Scientist: Which surface of the target does the binder cover?

Colleague: Mainly one face of a helix, along with the strand beside it. The target is a thiamine-binding domain protein from Thermotogota, and the binder is a nanobody.

Scientist: The target sequence is MPKVTVSIKVIPAVEDGRLHEVIDRAIEKISSWGMKYEVGPSNTTVEGEFEEIMDRVKELVRYLEQFAKRFVLQLDIDYKVGGITIEEKVSKYR

The starting nanobody is EVQLVESGGGVVQPGGSLRLSCVASRILSYNSLMAWYRQTPGNQRDWLATISGDGYTTYADSVKGRFTVSRDNAKNTVYLQMNSLRPEDTALYYCRDLRRNYWGQGTLVTVSS

Predicted starting complex, target first:
Amino acid sequence: MPKVTVSIKVIPAVEDGRLHEVIDRAIEKISSWGMKYEVGPSNTTVEGEFEEIMDRVKELVRYLEQFAKRFVLQLDIDYKVGGITIEEKVSKYR
Amino acid sequence: EVQLVESGGGVVQPGGSLRLSCVASRILSYNSLMAWYRQTPGNQRDWLATISGDGYTTYADSVKGRFTVSRDNAKNTVYLQMNSLRPEDTALYYCRDLRRNYWGQGTLVTVSS
């Protein structure tokens, strides 16, 4: 199955002192998915099958509701027929 | 490039305590997110605890109240204090840098009478 990337940015509606707490919980959950991922300065990018990533995003939303009553979840889906990987997107800049 | 080395594993009786250490080969940044996992044969690695760069912590329900994660940034070290150990805590214990997605080699903890 071809892989795609999805970048996930969590913007919790919480006080500044709790912002990193919620973001770190999101990173914890993403790290549990068994997918290649990369934590960037603004978001976390996962690489995997599109349908599986979207199911895991639903799981993430349900997990995060324990820590914040309101949040915005922004997704950038980089979908290429035949697949695309994190390595392909960044290798020339490294 | 980052190497994580766990130590402190060993054999302990039920009810006993152990302290595991995880030493990083490079300075852990202020925004590092470090975690402990364990693995029994034939199973996936289970998350146990996470500690942020500024020291706040989260725990899996199975270890809350018994395990404590801490860090000493001057020593590039993360610790897992394990108290009230049970036979089901027998596992290979790993530390992980969640932002860089690096794993250590693991340290074995055996809890048996």

Colleague: Numbering runs sequentially along each chain, not by an antibody scheme. All the structures and binding effects here come from computation, not measurement.

Scientist: In CDR3, the binder's Leu98 rests against the target's Glu28 and hydrogen-bonds through its backbone to the target's Tyr37. Does L98G improve or worsen binding?

Colleague: It worsens predicted binding greatly, leaving no reliable pose. Glycine probably gives up packing and loosens the backbone that makes that bond.

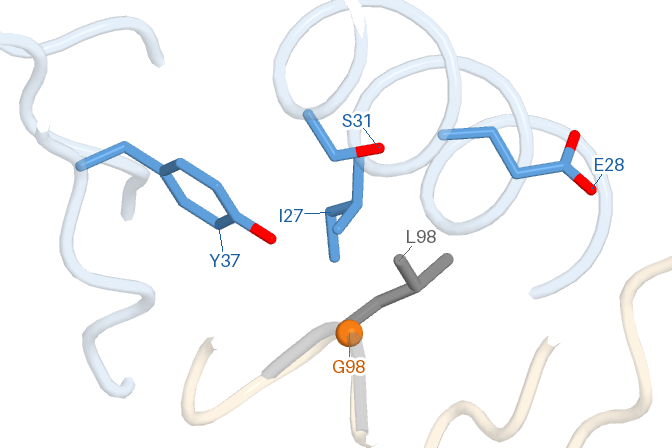
L98G overlaid on the earlier pose near the target's Glu28 and Tyr37, with the old side chain gray, the new one orange and target residues blue. In every panel, a dashed line is a polar contact in that particular model; the text counts only contacts that most of the models share.

Scientist: The binder's Tyr56, in CDR2, lies against the target's Glu21. Would Y56E bind any differently?

Colleague: Yes, far more weakly in the prediction, with no convincing placement. Replacing a ring with a negative charge likely suits this acidic patch poorly.

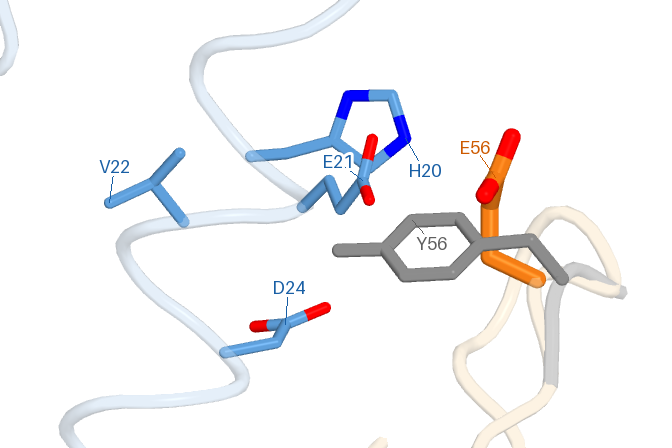
Y56E overlaid on the earlier pose near the target's Glu21 and Asp24.

Scientist: Our CDR3 Arg99 forms a salt bridge with the target's Asp24 and touches its Val39. Is the R99W version a better binder?

Colleague: No, it's predicted to be much poorer, and its pose is uncertain. Tryptophan gives up the salt bridge and may be too broad for the space.

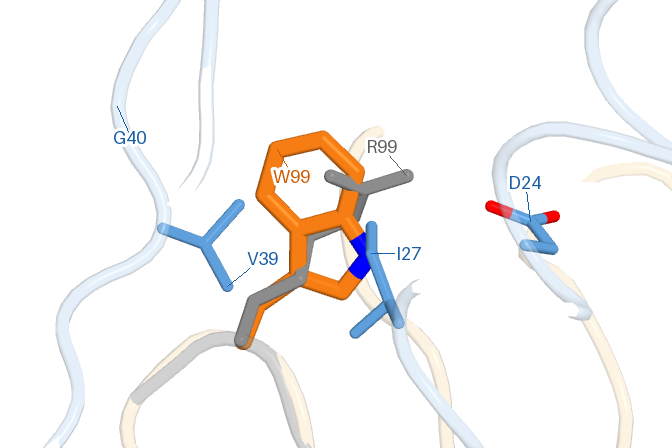
R99W overlaid on the earlier pose near the target's Asp24, Ile27 and Val39.

Scientist: Following R99N, at that same arginine, how does the binder compare?

Colleague: It's expected to bind worse, again without a dependable pose. Asparagine may be too short to span the target's Asp24 and Val39.

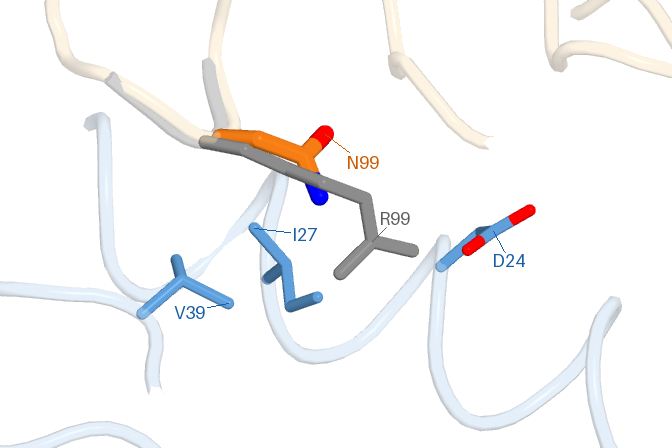
R99N with the target's Asp24, Ile27 and Val39.

Scientist: In CDR1, our Leu33 sits against the target's Asp24 and Ile27. True or false: L33I changes binding very little.

Colleague: False; predicted binding deteriorates sharply, and no clear pose emerges. Isoleucine branches nearer the backbone, which may spoil the fit. The starting nanobody remains the working design.

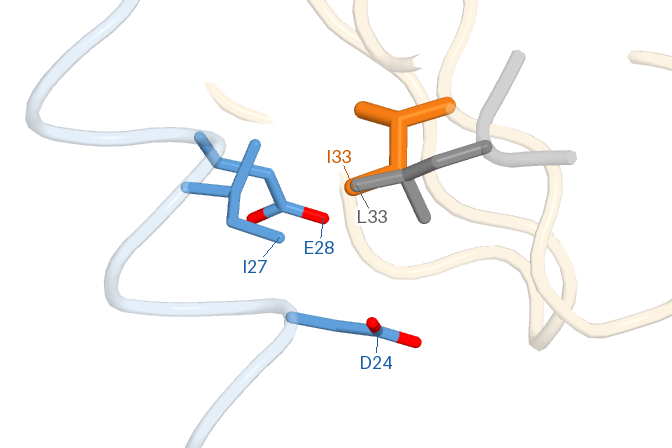
L33I with the target's Asp24, Ile27 and Glu28.

Scientist: In CDR2, our Asp54 touches and hydrogen-bonds to the target's His20, while our Thr58 touches its Arg25 and hydrogen-bonds to its Glu28. Do D54H and T58V together help or hurt?

Colleague: They hurt predicted binding, and the placement is unreliable. Both hydrogen bonds are at risk, but neither edit can be blamed individually.

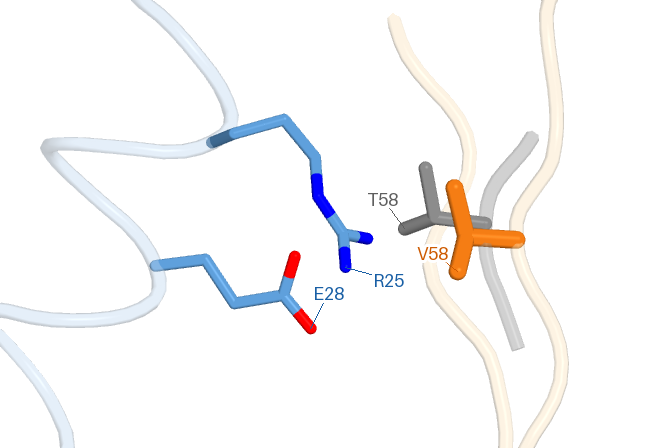
T58V with the target's Arg25 and Glu28.

Scientist: Would R99Y, replacing the arginine that pairs with the target's Asp24, change binding?

Colleague: Yes, it's modelled to bind more strongly and becomes the working design. Tyr99 hydrogen-bonds to Asp24 and packs against the target's Asp24, Ile27 and Val39, while our Tyr30 gains contact with its His20. Tyrosine seems to combine a ring narrower than tryptophan's with a polar tip that reaches farther than asparagine's.

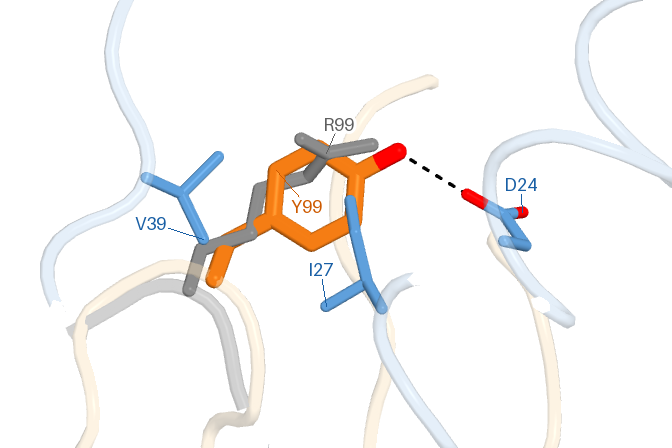
R99Y with the target's Asp24, Ile27 and Val39.

Scientist: Our Tyr56 now only grazes the target's Glu21. Is the Y56W version a better binder?

Colleague: Yes, it's predicted to be better, and the edit is kept. Trp56 lies across the target's Asp24, Arg25 and Glu28, probably because its larger ring covers more of their side chains. Our Leu33 also gains Glu28, though our Tyr30, Thr58 and Leu98 lose their packing against His20, Arg25 and Glu28, respectively.

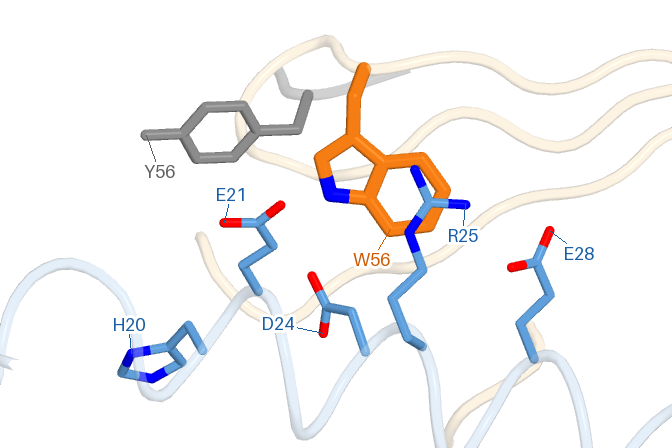
Y56W with the target's Glu21, Asp24, Arg25 and Glu28.

Scientist: Our CDR3 Asn101 leans on the target's Tyr37. How does N101G compare with the working design?

Colleague: It's computed to bind worse. Gly101 makes no lasting contact, and our Arg96 loses its hydrogen bond to the backbone of the target's Ser31. Glycine may make the loop too flexible.

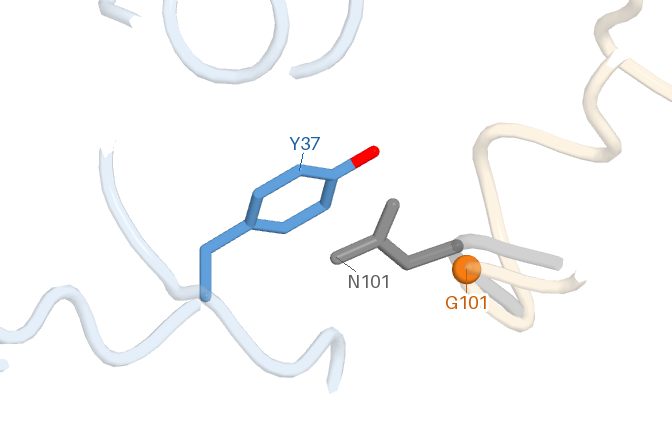
N101G with the target's Tyr37.

Scientist: Our Leu98 now touches the target's Ser31, still bonding through its backbone to the target's Tyr37. True or false: L98M changes little.

Colleague: False; predicted binding deteriorates. Met98 keeps the backbone bond but rests on the target's Glu28 instead, and our Trp56 picks up Glu21. A flexible, unbranched chain may fill this spot less snugly.

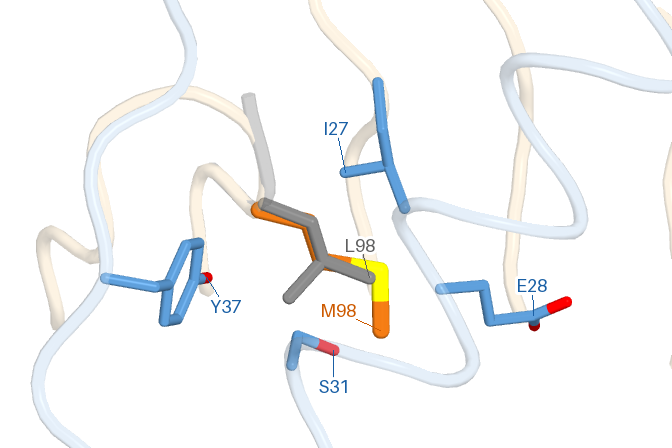
L98M with the target's Glu28, Ser31 and Tyr37.

Scientist: Our CDR2 Ser52 just brushes the target's Asp24, and our Tyr99 bonds to Asp24 while covering Ile27 and Val39. Do S52L and Y99F together improve or worsen binding?

Colleague: They worsen it greatly in the prediction, with no trustworthy pose. Phenylalanine lacks the bonding hydroxyl and leucine may crowd the helix, but their effects can't be separated.

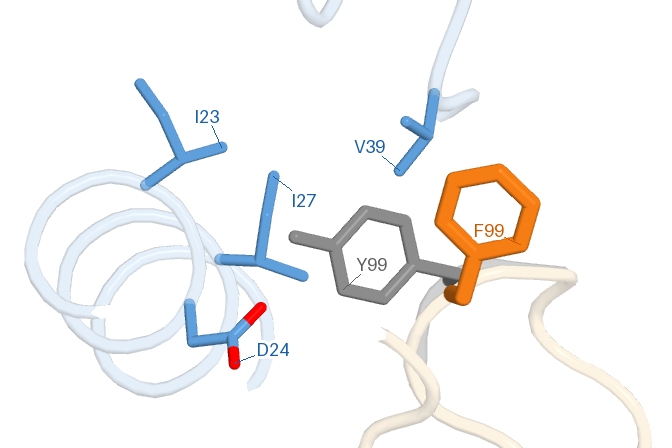
Y99F overlaid on the earlier pose near the target's Asp24, Ile27 and Val39.

Scientist: Our Leu33 now touches the target's Asp24, Ile27 and Glu28. Would L33I bind differently in this setting?

Colleague: Yes, it's expected to bind far more weakly. Ile33 keeps Asp24 and Ile27 but loses Glu28. Since it also fared badly before that contact existed, side-chain shape is the likelier cause.

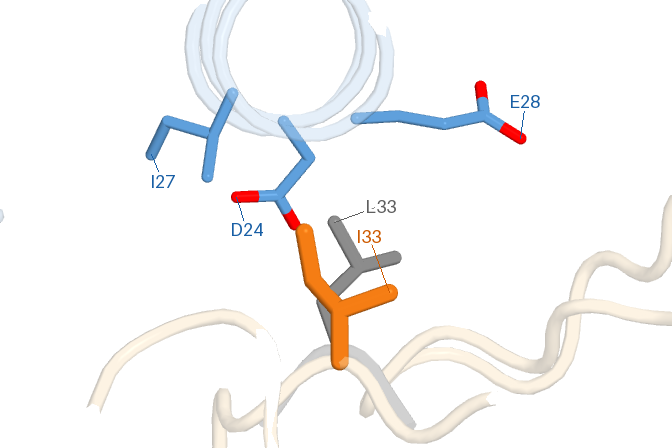
L33I with the target's Asp24, Ile27 and Glu28.

Scientist: Does S52H alone, at the serine skimming the target's Asp24, make a better binder?

Colleague: No, a much poorer one by prediction. His52 packs against Asp24, but the binder shifts, and our Leu33 and Trp56 both lose the target's Glu28. There seems to be little room here.

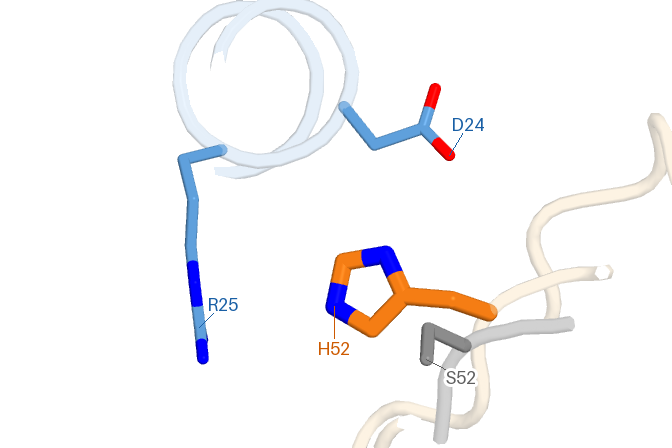
S52H with the target's Asp24 and Arg25.

Scientist: Following L98F, at the leucine beside the target's Ser31 and Tyr37, how does binding compare?

Colleague: It's modelled as far worse. Phe98 keeps the backbone bond and touches the target's Glu28 and Ser31. However, our Leu33 loses Ile27, our Trp56 trades Glu28 for Glu21, and our Arg96 moves its hydrogen bond from Ser31 to the target's Tyr37. The ring probably pushes neighbouring contacts out of place.

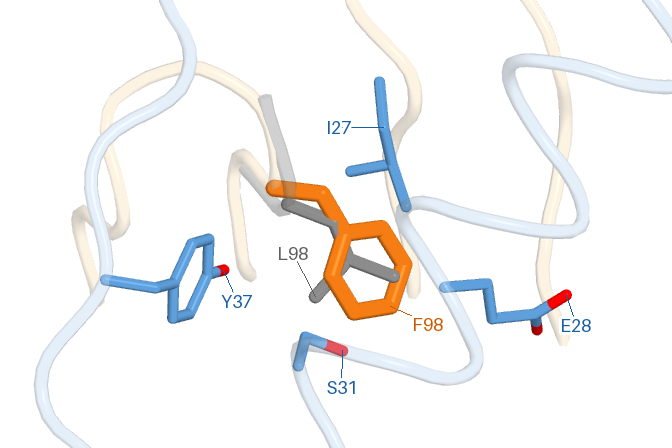
L98F with the target's Ile27, Glu28, Ser31 and Tyr37.

Scientist: Our Thr58 is now scarcely in contact with the target's Arg25 and Glu28, and our Asn101 rests on its Tyr37. True or false: T58S with N101P changes little.

Colleague: False; predicted binding improves, and both edits join the working design. Ser58 hydrogen-bonds to Glu28, while Pro101 makes no steady contact. In the binder's framework, Tyr37 now bonds to the target's Ser31 backbone and Trp47 touches the target's Ser32. Our Arg96 exchanges its Ser31 bond for packing against the target's Tyr37, our Leu33 loses Glu28, and our Thr50 loses its bond to Glu28. Proline may stiffen the loop where glycine loosened it, but neither edit can take the credit alone.

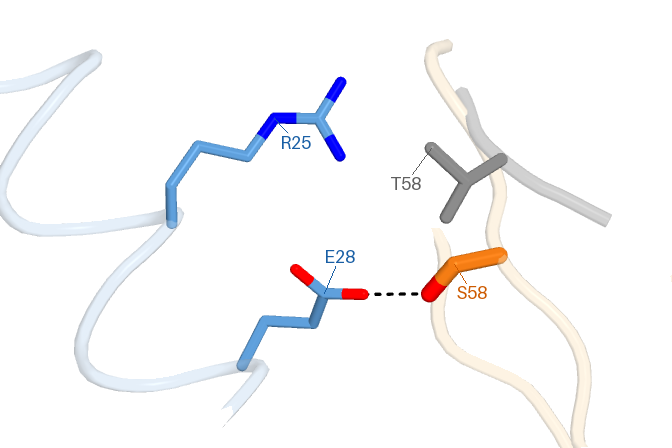
T58S with the target's Arg25 and Glu28.

Scientist: Our Trp56 covers the target's Asp24, Arg25 and Glu28. Does the reversal W56Y improve or worsen binding?

Colleague: It worsens predicted binding greatly. Tyr56 keeps Arg25 and Glu28 and hydrogen-bonds to the target's Tyr63, but loses Asp24. Broad coverage apparently matters more than that new bond.

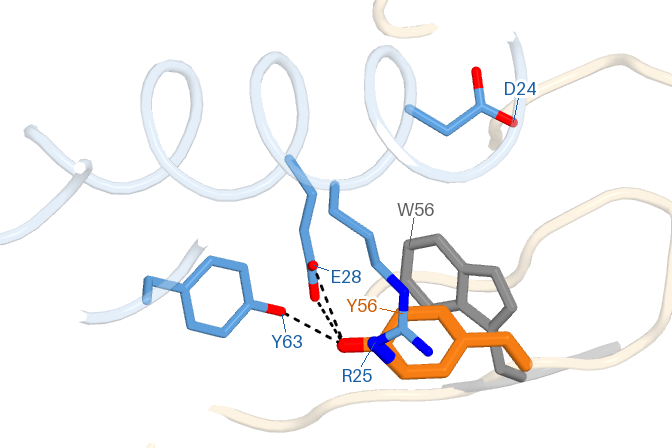
W56Y with the target's Asp24, Arg25, Glu28 and Tyr63.

Scientist: Which design comes out best overall?

Colleague: The one carrying Y56W, T58S, R99Y and N101P, predicted to bind far better than the start, with a confidently modelled interface. Its sequence is EVQLVESGGGVVQPGGSLRLSCVASRILSYNSLMAWYRQTPGNQRDWLATISGDGWTSYADSVKGRFTVSRDNAKNTVYLQMNSLRPEDTALYYCRDLYRPYWGQGTLVTVSS

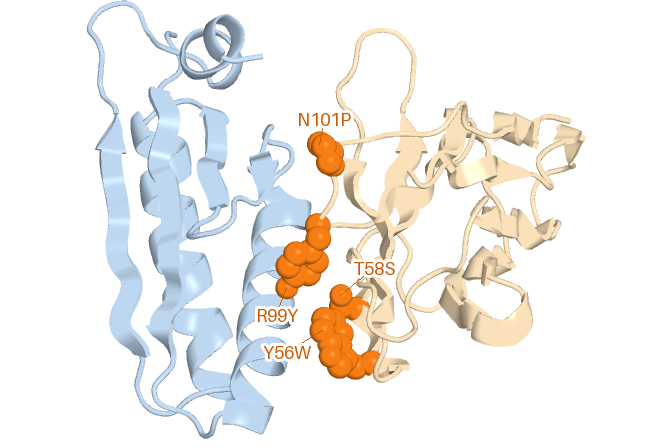
The final complex, with the target pale blue, the binder pale orange and side chains that differ from the start as orange spheres.

Scientist: So what does this target want from a binder?

Colleague: The predictions favor well-fitted rings against its helix: tryptophan at binder position 56 across the target's Asp24, Arg25 and Glu28, and tyrosine at 99, bonding to Asp24 while covering Ile27 and Val39. They favor leucine at 33, against Asp24 and Ile27, and at 98, whose backbone bonds to the target's Tyr37. Serine at 58, bonding to Glu28, and proline at 101 are supported only as a pair. They argue against bulk at 52, isoleucine at 33, negative charge at 56, tryptophan or asparagine at 99, glycine at 98 or 101, and methionine or phenylalanine at 98.